# Mutations in a minibinder designed against NosD

The target is the nitrous oxide reductase family maturation protein NosD from an unclassified Candidatus Accumulibacter.

Target sequence: MPVAAIREPGLILRLRPPLLRPARALLVAALLAALLSPLHATRAAAVPPPLQTWVDLTPTSGTLGAPLGVYAGPVVISRPIAIDGRGQITVDGGGKGTVVTLRASGVTLRGLHLKHSGDSHDGIDSGLLIENGSHNMIENNVIDNVLFGITLQG

Starting binder sequence: MKFSDFAPSASINYPGFFGLPMPPKDLLKEQDEKSAKKLEKFFKEQLEKQSPGKDVEVEVKLGKDPLGRPAFEVRISISKDGEELADFPNYIAV

Structure prediction before any mutation:
């Protein structure tokens, strides 16, 4: 049963509803067939953009300014920055490795949905890994579909 | 959601390693006090297994996630001989 993400609903049809003129009826039928034919193909989600790009743009002691939405991990945070996703930023690990790694002190990580780590026990694939840091604020994050939730390494 | 109600900082000074496994999904099914106490026990047992000789405190309360949905607020503190080794504030178990 398909539960995959739907591409921007209504995008194609909101500007140009189908018309019933003979030539346009053929174009509409071809367009509808294209939409219906790739239903299984159009259910493939676009690869999310990396959140790391926004982390790299955030200055020390700054607040991440990424738009709300879904991003790809992995994410490594090596400076004290603040991220508040307000429950509306998702980091998807893509089934590989650890989703978010903190290698700093003074990081604020709140309001994120971290999901889809790898499944390597030897890699200790986690939603959140905290390495050698202190004074990090971790609150209101949802961690899902991971092998380990939070891992501490010192 | 009132972020001002949350404790402001976590401190990690943990020489070693542990991983906190995800709780069974049936413990997350209902957000009530009974489930909160079961989650406290689950997390405490897992953390103690991986942190022998340390004092582990886990608090699980009913709360809300940033979208206002029912959730569990989890706080974990690990110490040894009165010295705090790790104290990180809440994460939401849903």
């Amino acid at each position: 049963m398909p539960v995959a993400a739907i591409r921007e609903p209504g995008l194609i049809l909101r500007l140009r509803p189908p018309l019933l003129r003979p030539a346009r009826a053929l174009l509409v039928a071809a367009l509808l067939a294209a939409l219906l034919s790739p239903l299984h193909a159009t259910r493939a989600a676009a690869v999310p953009p990396p959140l790391q790009t926004w982390v790299d743009l955030t200055p020390t002691s700054g607040t991440l300014g990424a738009p709300l939405g879904v991003y790809a991990g992995p994410v490594v945070i090596s400076r004290p920055i603040a991220i508040d996703g307000r429950g509306q930023i998702t980091v998807d690990g893509g089934g590989k490795g650890t989703v978010v790694t903190l290698r700093a002190s003074g990081v604020t990580l709140r309001g994120l949905h971290l999901k889809h780590s790898g499944d390597s026990h030897d890699g200790i694939d986690s939603g959140l890994l905290i390495e050698n840091g202190s004074h990090n604020m971790i609150e209101n994050n949802v961690i899902d579909n991971v092998l380990f939730g939070i891992t501490l390494q010192g | 959601m009132k972020f001002s109600d949350f404790a402001p900082s976590a401190s990690i000074n943990y020489p070693g390693f542990f991983g906190l496994p995800m709780p069974p999904k049936d413990l997350l099914k209902e957000q009530d006090e009974k489930s909160a106490k079961k989650l406290e026990k689950f997390f405490k047992e897992q953390l103690e297994k991986q942190s022998p000789g340390k004092d582990v405190e886990v608090e699980v309360k009913l709360g809300k996630d940033p979208l206002g949905r029912p959730a569990f607020e989890v706080r974990i503190s690990i110490s040894k001989d009165g010295e705090e080794l790790a104290d990180f504030p809440n994460y939401i178990a849903v």

All structures and mutational effects described here are predictions from a structural model, plausible but not verified by experiment.

## Pro66 to Gly

Replacing binder Pro66 with Gly is predicted to be harmful relative to the starting design, which serves as the reference until a mutant improves on it. The mutation frees the backbone at a constrained loop position. Neither version has a reliable placement on the target, so contacts cannot explain the result.

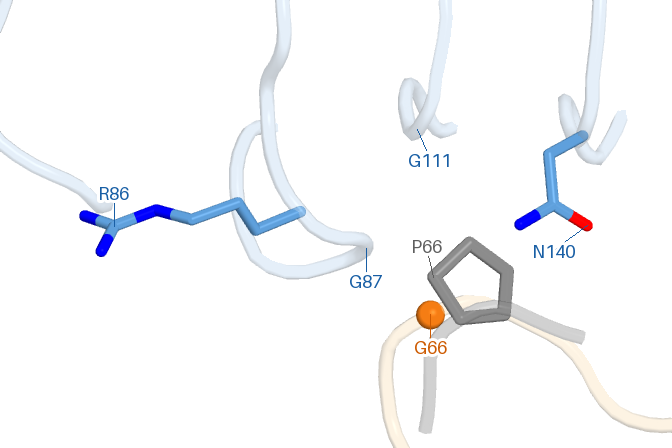
Pro66 to Gly, with the old side chain in gray, the new residue in orange and target Arg86, Gly87, Gly111 and Asn140 in blue. Throughout, dashed lines are the polar contacts of just the one model drawn; the text counts only contacts that most of the models share.

## Pro21 to Gly

Mutating Pro21, in the binder's first strand, to Gly is expected to reduce affinity. Glycine generally favors strand structure poorly, which may contribute, but the binding geometry is uncertain both before and after the change. The reference keeps Pro21.

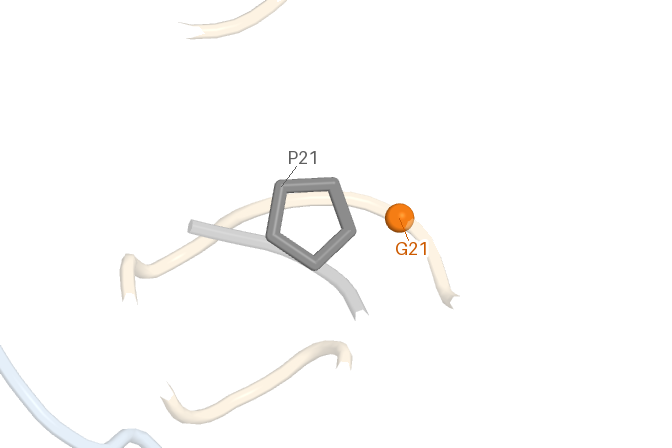
Pro21 to Gly, with the reference binder overlaid on the mutant pose and no target residue near enough to draw.

## Ser9 to Asp

Asp in place of binder Ser9 is predicted to impair binding. A small, neutral loop residue acquires a negative charge, but neither design docks convincingly enough to show what that charge would face. The mutation is dropped.

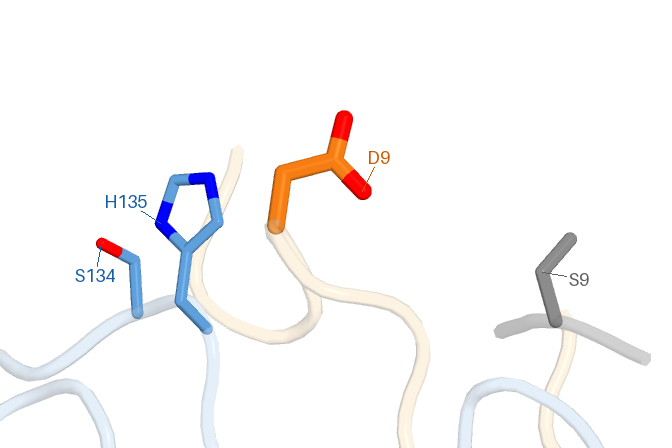
Ser9 to Asp near target Ser134 and His135, with the reference binder overlaid on the mutant pose.

## Ile12 to His

The binder loop mutation Ile12 to His is predicted to be harmful and is not kept. It exchanges a branched hydrocarbon for a polar ring. With both complexes poorly defined, the effect cannot be traced to a particular interaction.

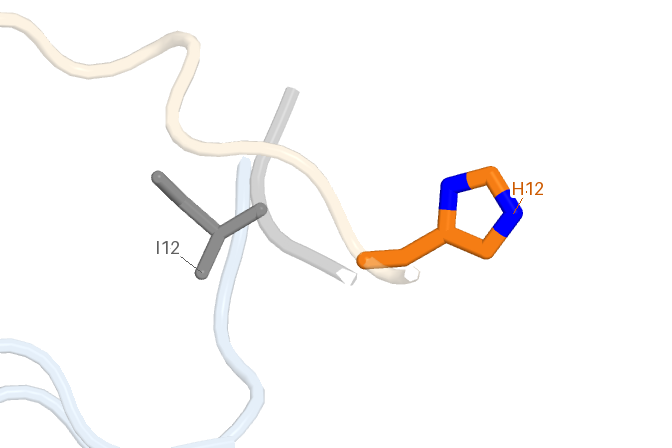
Ile12 to His, with the reference binder superimposed on the mutant pose and no target residue within drawing range.

## Leu67 to Phe

Changing binder Leu67 to Phe is expected to reduce affinity. This loop side chain stays hydrophobic but becomes larger and flatter. How either residue meets the target is unresolved, and Leu67 remains.

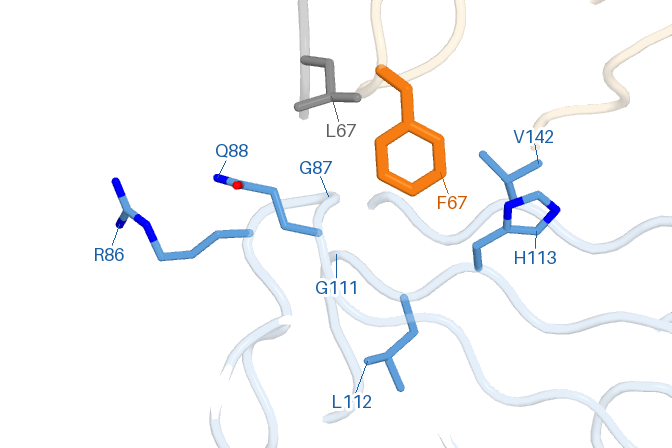
Leu67 to Phe, with nearby target residues including Gly87, Gln88, His113 and Val142.

## Val94 to Ala

Shortening the binder's C-terminal Val94 to Ala is predicted to impair binding. The terminal loop loses some hydrophobic surface, but neither model positions the binder well enough to offer an explanation. The reference is unchanged.

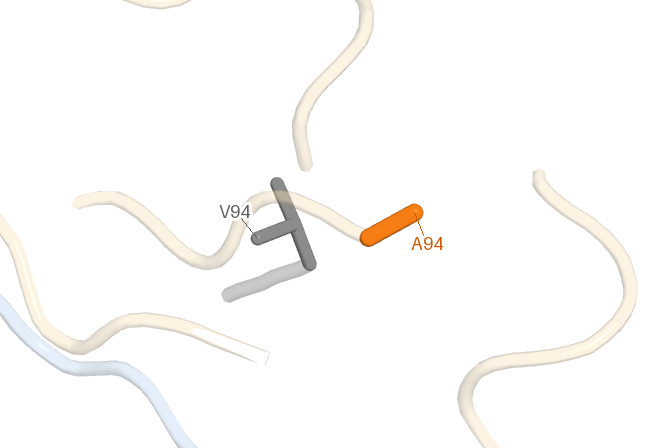
Val94 to Ala, with the reference binder overlaid on the mutant pose and no target residue close enough to show.

## Leu20 to Lys

Substituting Lys for Leu20 in the binder's first strand is predicted to be harmful. A charge would be costly if this position were buried, although the uncertain docking of both designs leaves that as conjecture. Leu20 is retained.

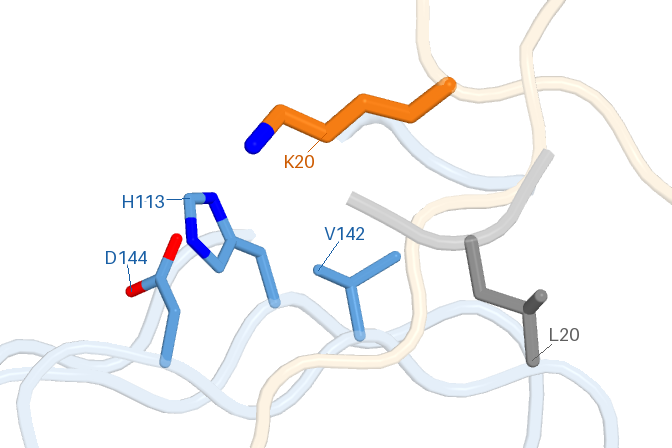
Leu20 to Lys near target His113, Val142 and Asp144, with the reference binder superimposed on the mutant pose.

## Ser9 to Thr

The binder mutation Ser9 to Thr is expected to reduce affinity and is discarded. Thr preserves the hydroxyl and adds only a methyl group. Since Asp also fares poorly, this loop position may prefer a very small side chain, but there is no dependable interface against which to check the idea.

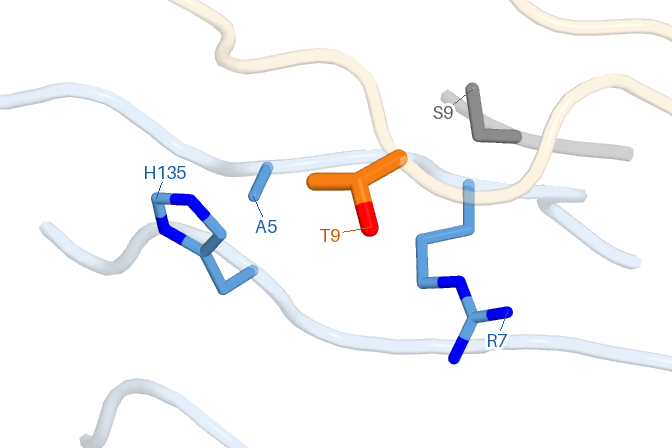
Ser9 to Thr near target Ala5, Arg7 and His135, with the reference binder overlaid on the mutant pose.

## Gly19 to Ala

Replacing Gly19, in the binder's first strand, with Ala is predicted to improve binding greatly. Whereas the reference has no well-defined placement, the mutant settles against the target, with Ala19 resting on target Phe148 and Thr151.

Two effects may combine here. The added methyl group supplies a nonpolar surface suited to the Phe ring and the Thr methyl. Ala also restricts the backbone more than Gly does, which probably helps the strand hold a shape that fits the target. This mutant becomes the reference.

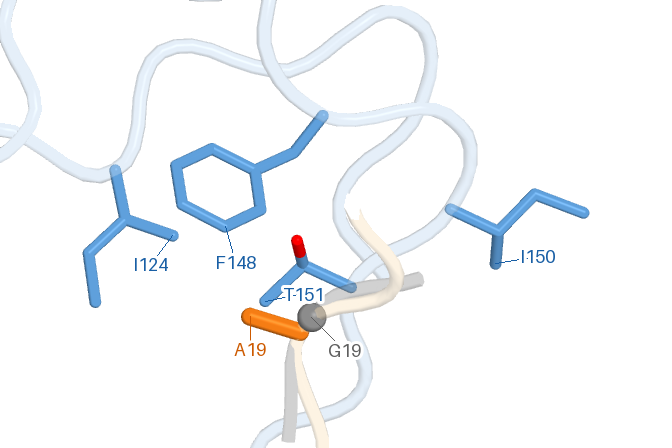
Gly19 to Ala beside target Ile124, Phe148, Ile150 and Thr151.

## Pro21 to Lys

With Ala19 in place, mutating binder Pro21 to Lys is expected to enhance affinity. Pro21 lies against target Phe148. Lys21 maintains that contact and also reaches target His121, packing against it and forming a hydrogen bond. Binder Met22 gains contact with target Phe148, while binder Ile12 loses contact with target Ile130.

The benefit could come from the long side chain or from removing proline, whose ring fits poorly into a regular strand; this mutant alone cannot separate the two. Lys21 is carried forward.

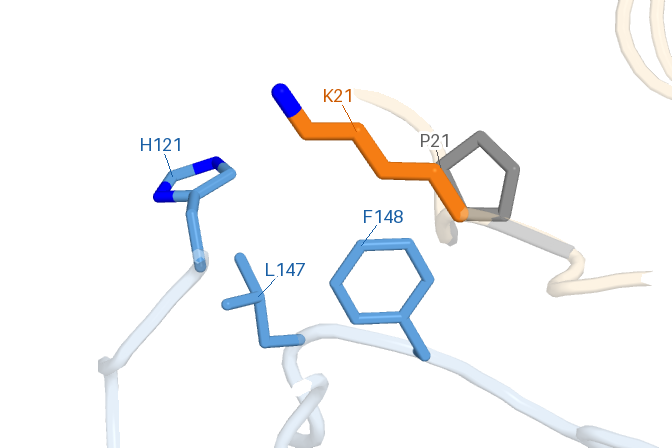
Pro21 to Lys beside target His121, Leu147 and Phe148.

## Pro8 to Tyr

Tyr in place of binder Pro8 is predicted to impair binding. The loop proline only grazes target Glu139, and the tyrosine makes similarly marginal contact with target Asn136 as the binder shifts on the target. The large ring thus finds little to rest on, and losing proline may loosen the loop. The reference keeps Pro8.

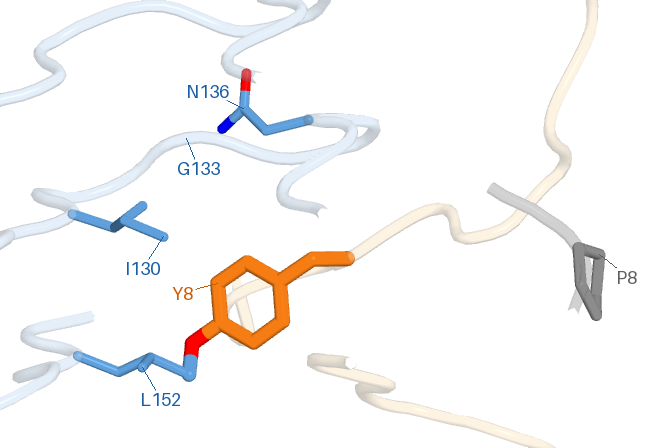
Pro8 to Tyr near target Ile130, Gly133, Asn136 and Leu152, with the reference binder overlaid on the mutant pose.

## Tyr91 to Arg

Mutating Tyr91, in the binder's fourth strand, to Arg is predicted to be harmful. Tyr91 lies across target Asn140, Asn141 and Val142, and its backbone hydrogen-bonds to those of target Asn141 and Ile143. Arg preserves the backbone pairing but packs only against Val142. Elsewhere, binder Ile12 gains contact with target Leu152, and binder Leu67 leaves target Gly87.

A flat aromatic ring probably covers this stretch better than a flexible, charged chain does. Tyr91 stays.

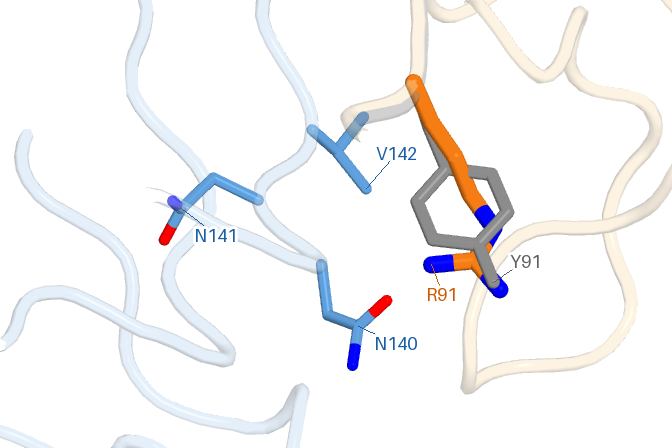
Tyr91 to Arg beside target Asn140, Asn141 and Val142.

## Ser11 to Pro

The binder loop mutation Ser11 to Pro is predicted to be helpful. Ser11 merely brushes target His135 and Asn136, whereas Pro11 sits against His135. Proline offers a compact nonpolar surface to the histidine and restricts its own backbone, so it may both improve the fit and steady the loop. Pro11 joins Ala19 and Lys21 in the reference.

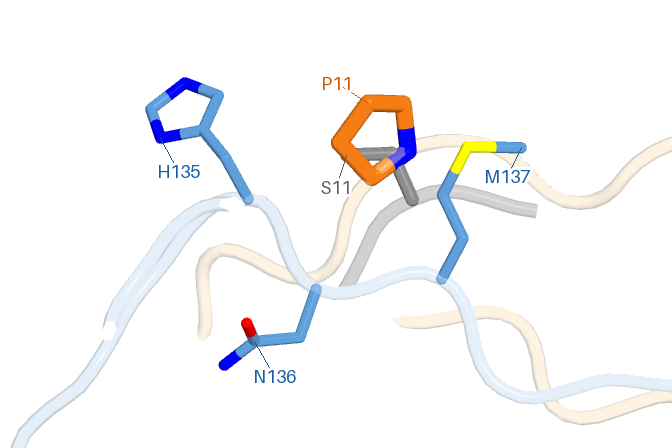
Ser11 to Pro beside target His135, Asn136 and Met137.

## Gln31 to Gly

Changing binder Gln31 to Gly is predicted to be harmless, with no clear benefit. Neither residue makes persistent contact with the target from this loop, which probably explains the tolerance. Binder Ile92 gains contact with target Ile143 without shifting the outcome, and the mutation is not adopted.

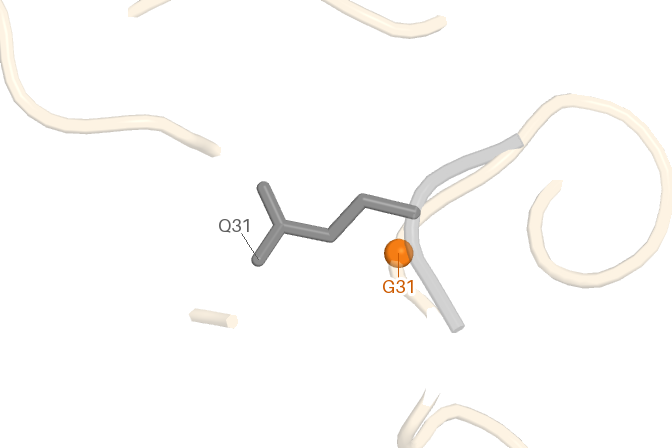
Gln31 to Gly, with no target residue close enough to draw.

## Asn90 to His

Replacing Asn90, in the binder's fourth strand, with His is expected to leave affinity about the same. Asn90 hydrogen-bonds to the backbone of target Ile138, Asn140 and Asn141 and to the Asn141 side chain, while packing against Ile138, Glu139 and Asn141. His90 instead rests on target Ile150. Packing is also lost between binder Ile12 and target Asn136, and between binder Tyr91 and target Asn141.

The contacts do not readily explain why so much rearrangement matters so little, although the new nonpolar contact may offset the lost polar network. The reference retains Asn90.

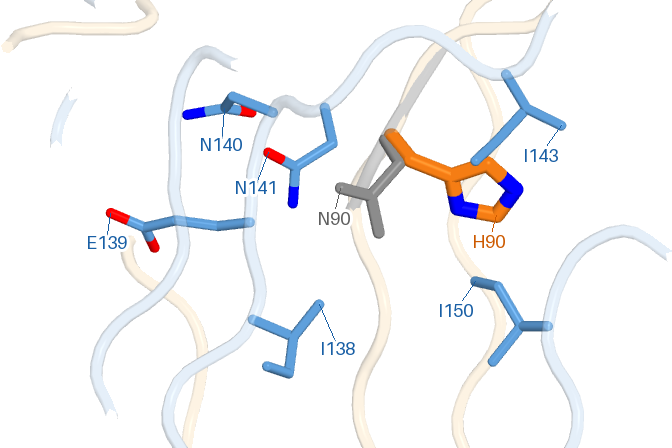
Asn90 to His among target Ile138, Glu139, Asn140, Asn141, Ile143 and Ile150.

## Lys21 to Gln

The binder mutation Lys21 to Gln is predicted to be harmless. Gln keeps the hydrogen bond to target His121 and the contact with target Phe148, though it no longer packs against the histidine. A positive charge therefore appears unnecessary here. With nothing gained, Lys21 remains.

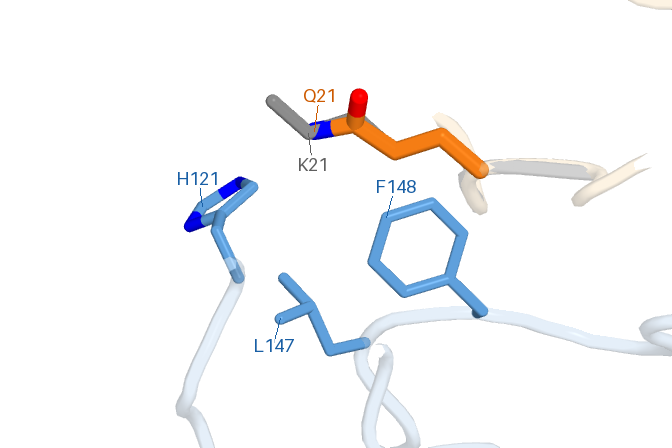
Lys21 to Gln beside target His121, Leu147 and Phe148.

## Lys21 to Ala

Little change in affinity is expected when binder Lys21 is trimmed to Ala. Ala still touches target Phe148 but gives up all interaction with target His121, suggesting that the hydrogen bond contributes little.

Lys, Gln and Ala perform alike, so the earlier gain probably owes more to replacing proline with a residue better suited to a strand. Gly, which was unfavorable in the starting background, may be too flexible to serve. The reference is unchanged.

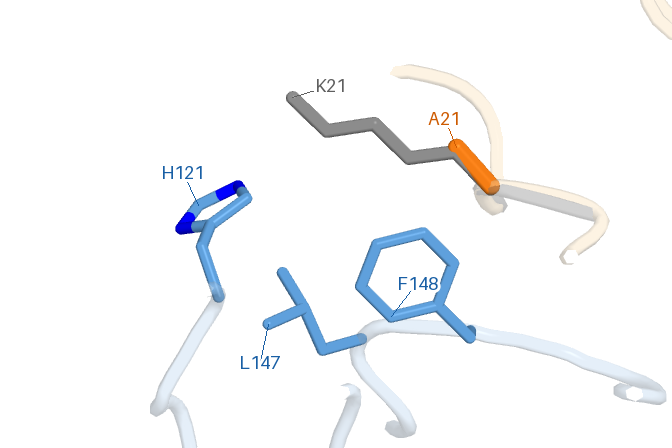
Lys21 to Ala beside target His121, Leu147 and Phe148.

## Ala19 to His

Enlarging binder Ala19 to His is predicted neither to improve nor to impair binding. His19 preserves the contacts with target Phe148 and Thr151 and extends to target Ile124, while binder Phe17 loses its own contact with Ile124. One contact seems simply to substitute for another, so having a side chain at position 19 may matter more than its size. Ala19 is kept.

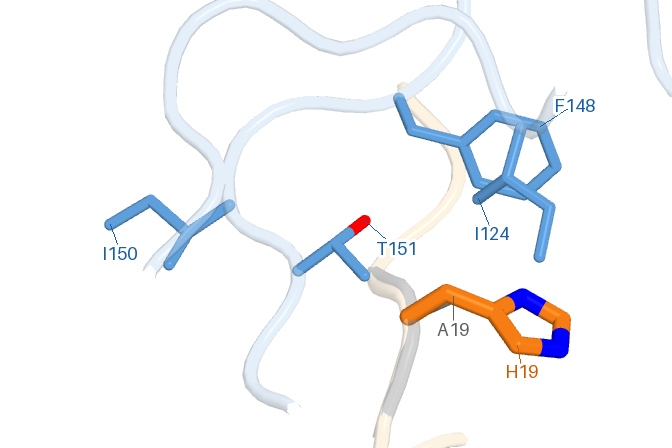
Ala19 to His beside target Ile124, Phe148, Ile150 and Thr151.

## Ser11 to Pro, Gly19 to Ala and Pro21 to Lys combined

The best design carries these three mutations. It has a confidently modelled interface and is predicted to bind far better than the starting design.

Final binder sequence: MKFSDFAPSAPINYPGFFALKMPPKDLLKEQDEKSAKKLEKFFKEQLEKQSPGKDVEVEVKLGKDPLGRPAFEVRISISKDGEELADFPNYIAV

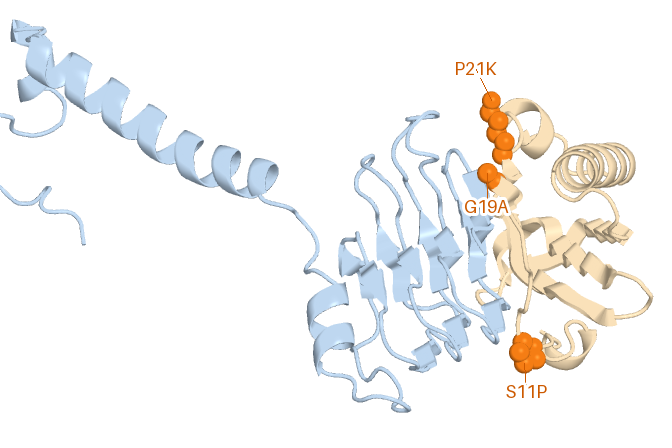
The final complex, with the target in pale blue, the binder in pale orange and binder Pro11, Ala19 and Lys21 as orange spheres.

The predictions favor a binder that pairs its backbone with the target's strands and covers the neighboring side chains. Along the binder's first strand and its flanks, Gly16, Phe18, Leu20 and Met22 form backbone hydrogen bonds with the target segment from Leu147 to Gly154. Hydrophobic side chains accompany this pairing: binder Phe17 meets target Ile124, binder Phe18 meets target Ile150 and Leu152, and binder Met22 lies against target Ile143 and Val146 through Gly149. Beside target Phe148, binder position 19 accepts Ala or His, and position 21 accepts Lys, Gln or Ala. A methyl group appears sufficient at both.

The binder's fourth strand pairs with target Asn140, Asn141 and Ile143 through Pro89, Tyr91 and Ala93, while binder Phe88 covers target Ile130, Ile138 and Ile150. Aromatic Tyr is favored over Arg at binder position 91, whereas position 90 takes either Asn or His. In the binder's N-terminal loop, a rigid Pro11 suits target His135, Ser9 hydrogen-bonds to target Glu139, and Ile12 pairs with the backbone of target His135 and Asn136.

The predictions argue against Gly at binder position 19, Pro or Gly at 21, Arg at 91 and Tyr at 8. They also disfavor Asp or Thr at 9, His at 12, Lys at 20, Gly at 66, Phe at 67 and Ala at 94, although these, like Gly at 21, were tested only in a design without a defined binding mode.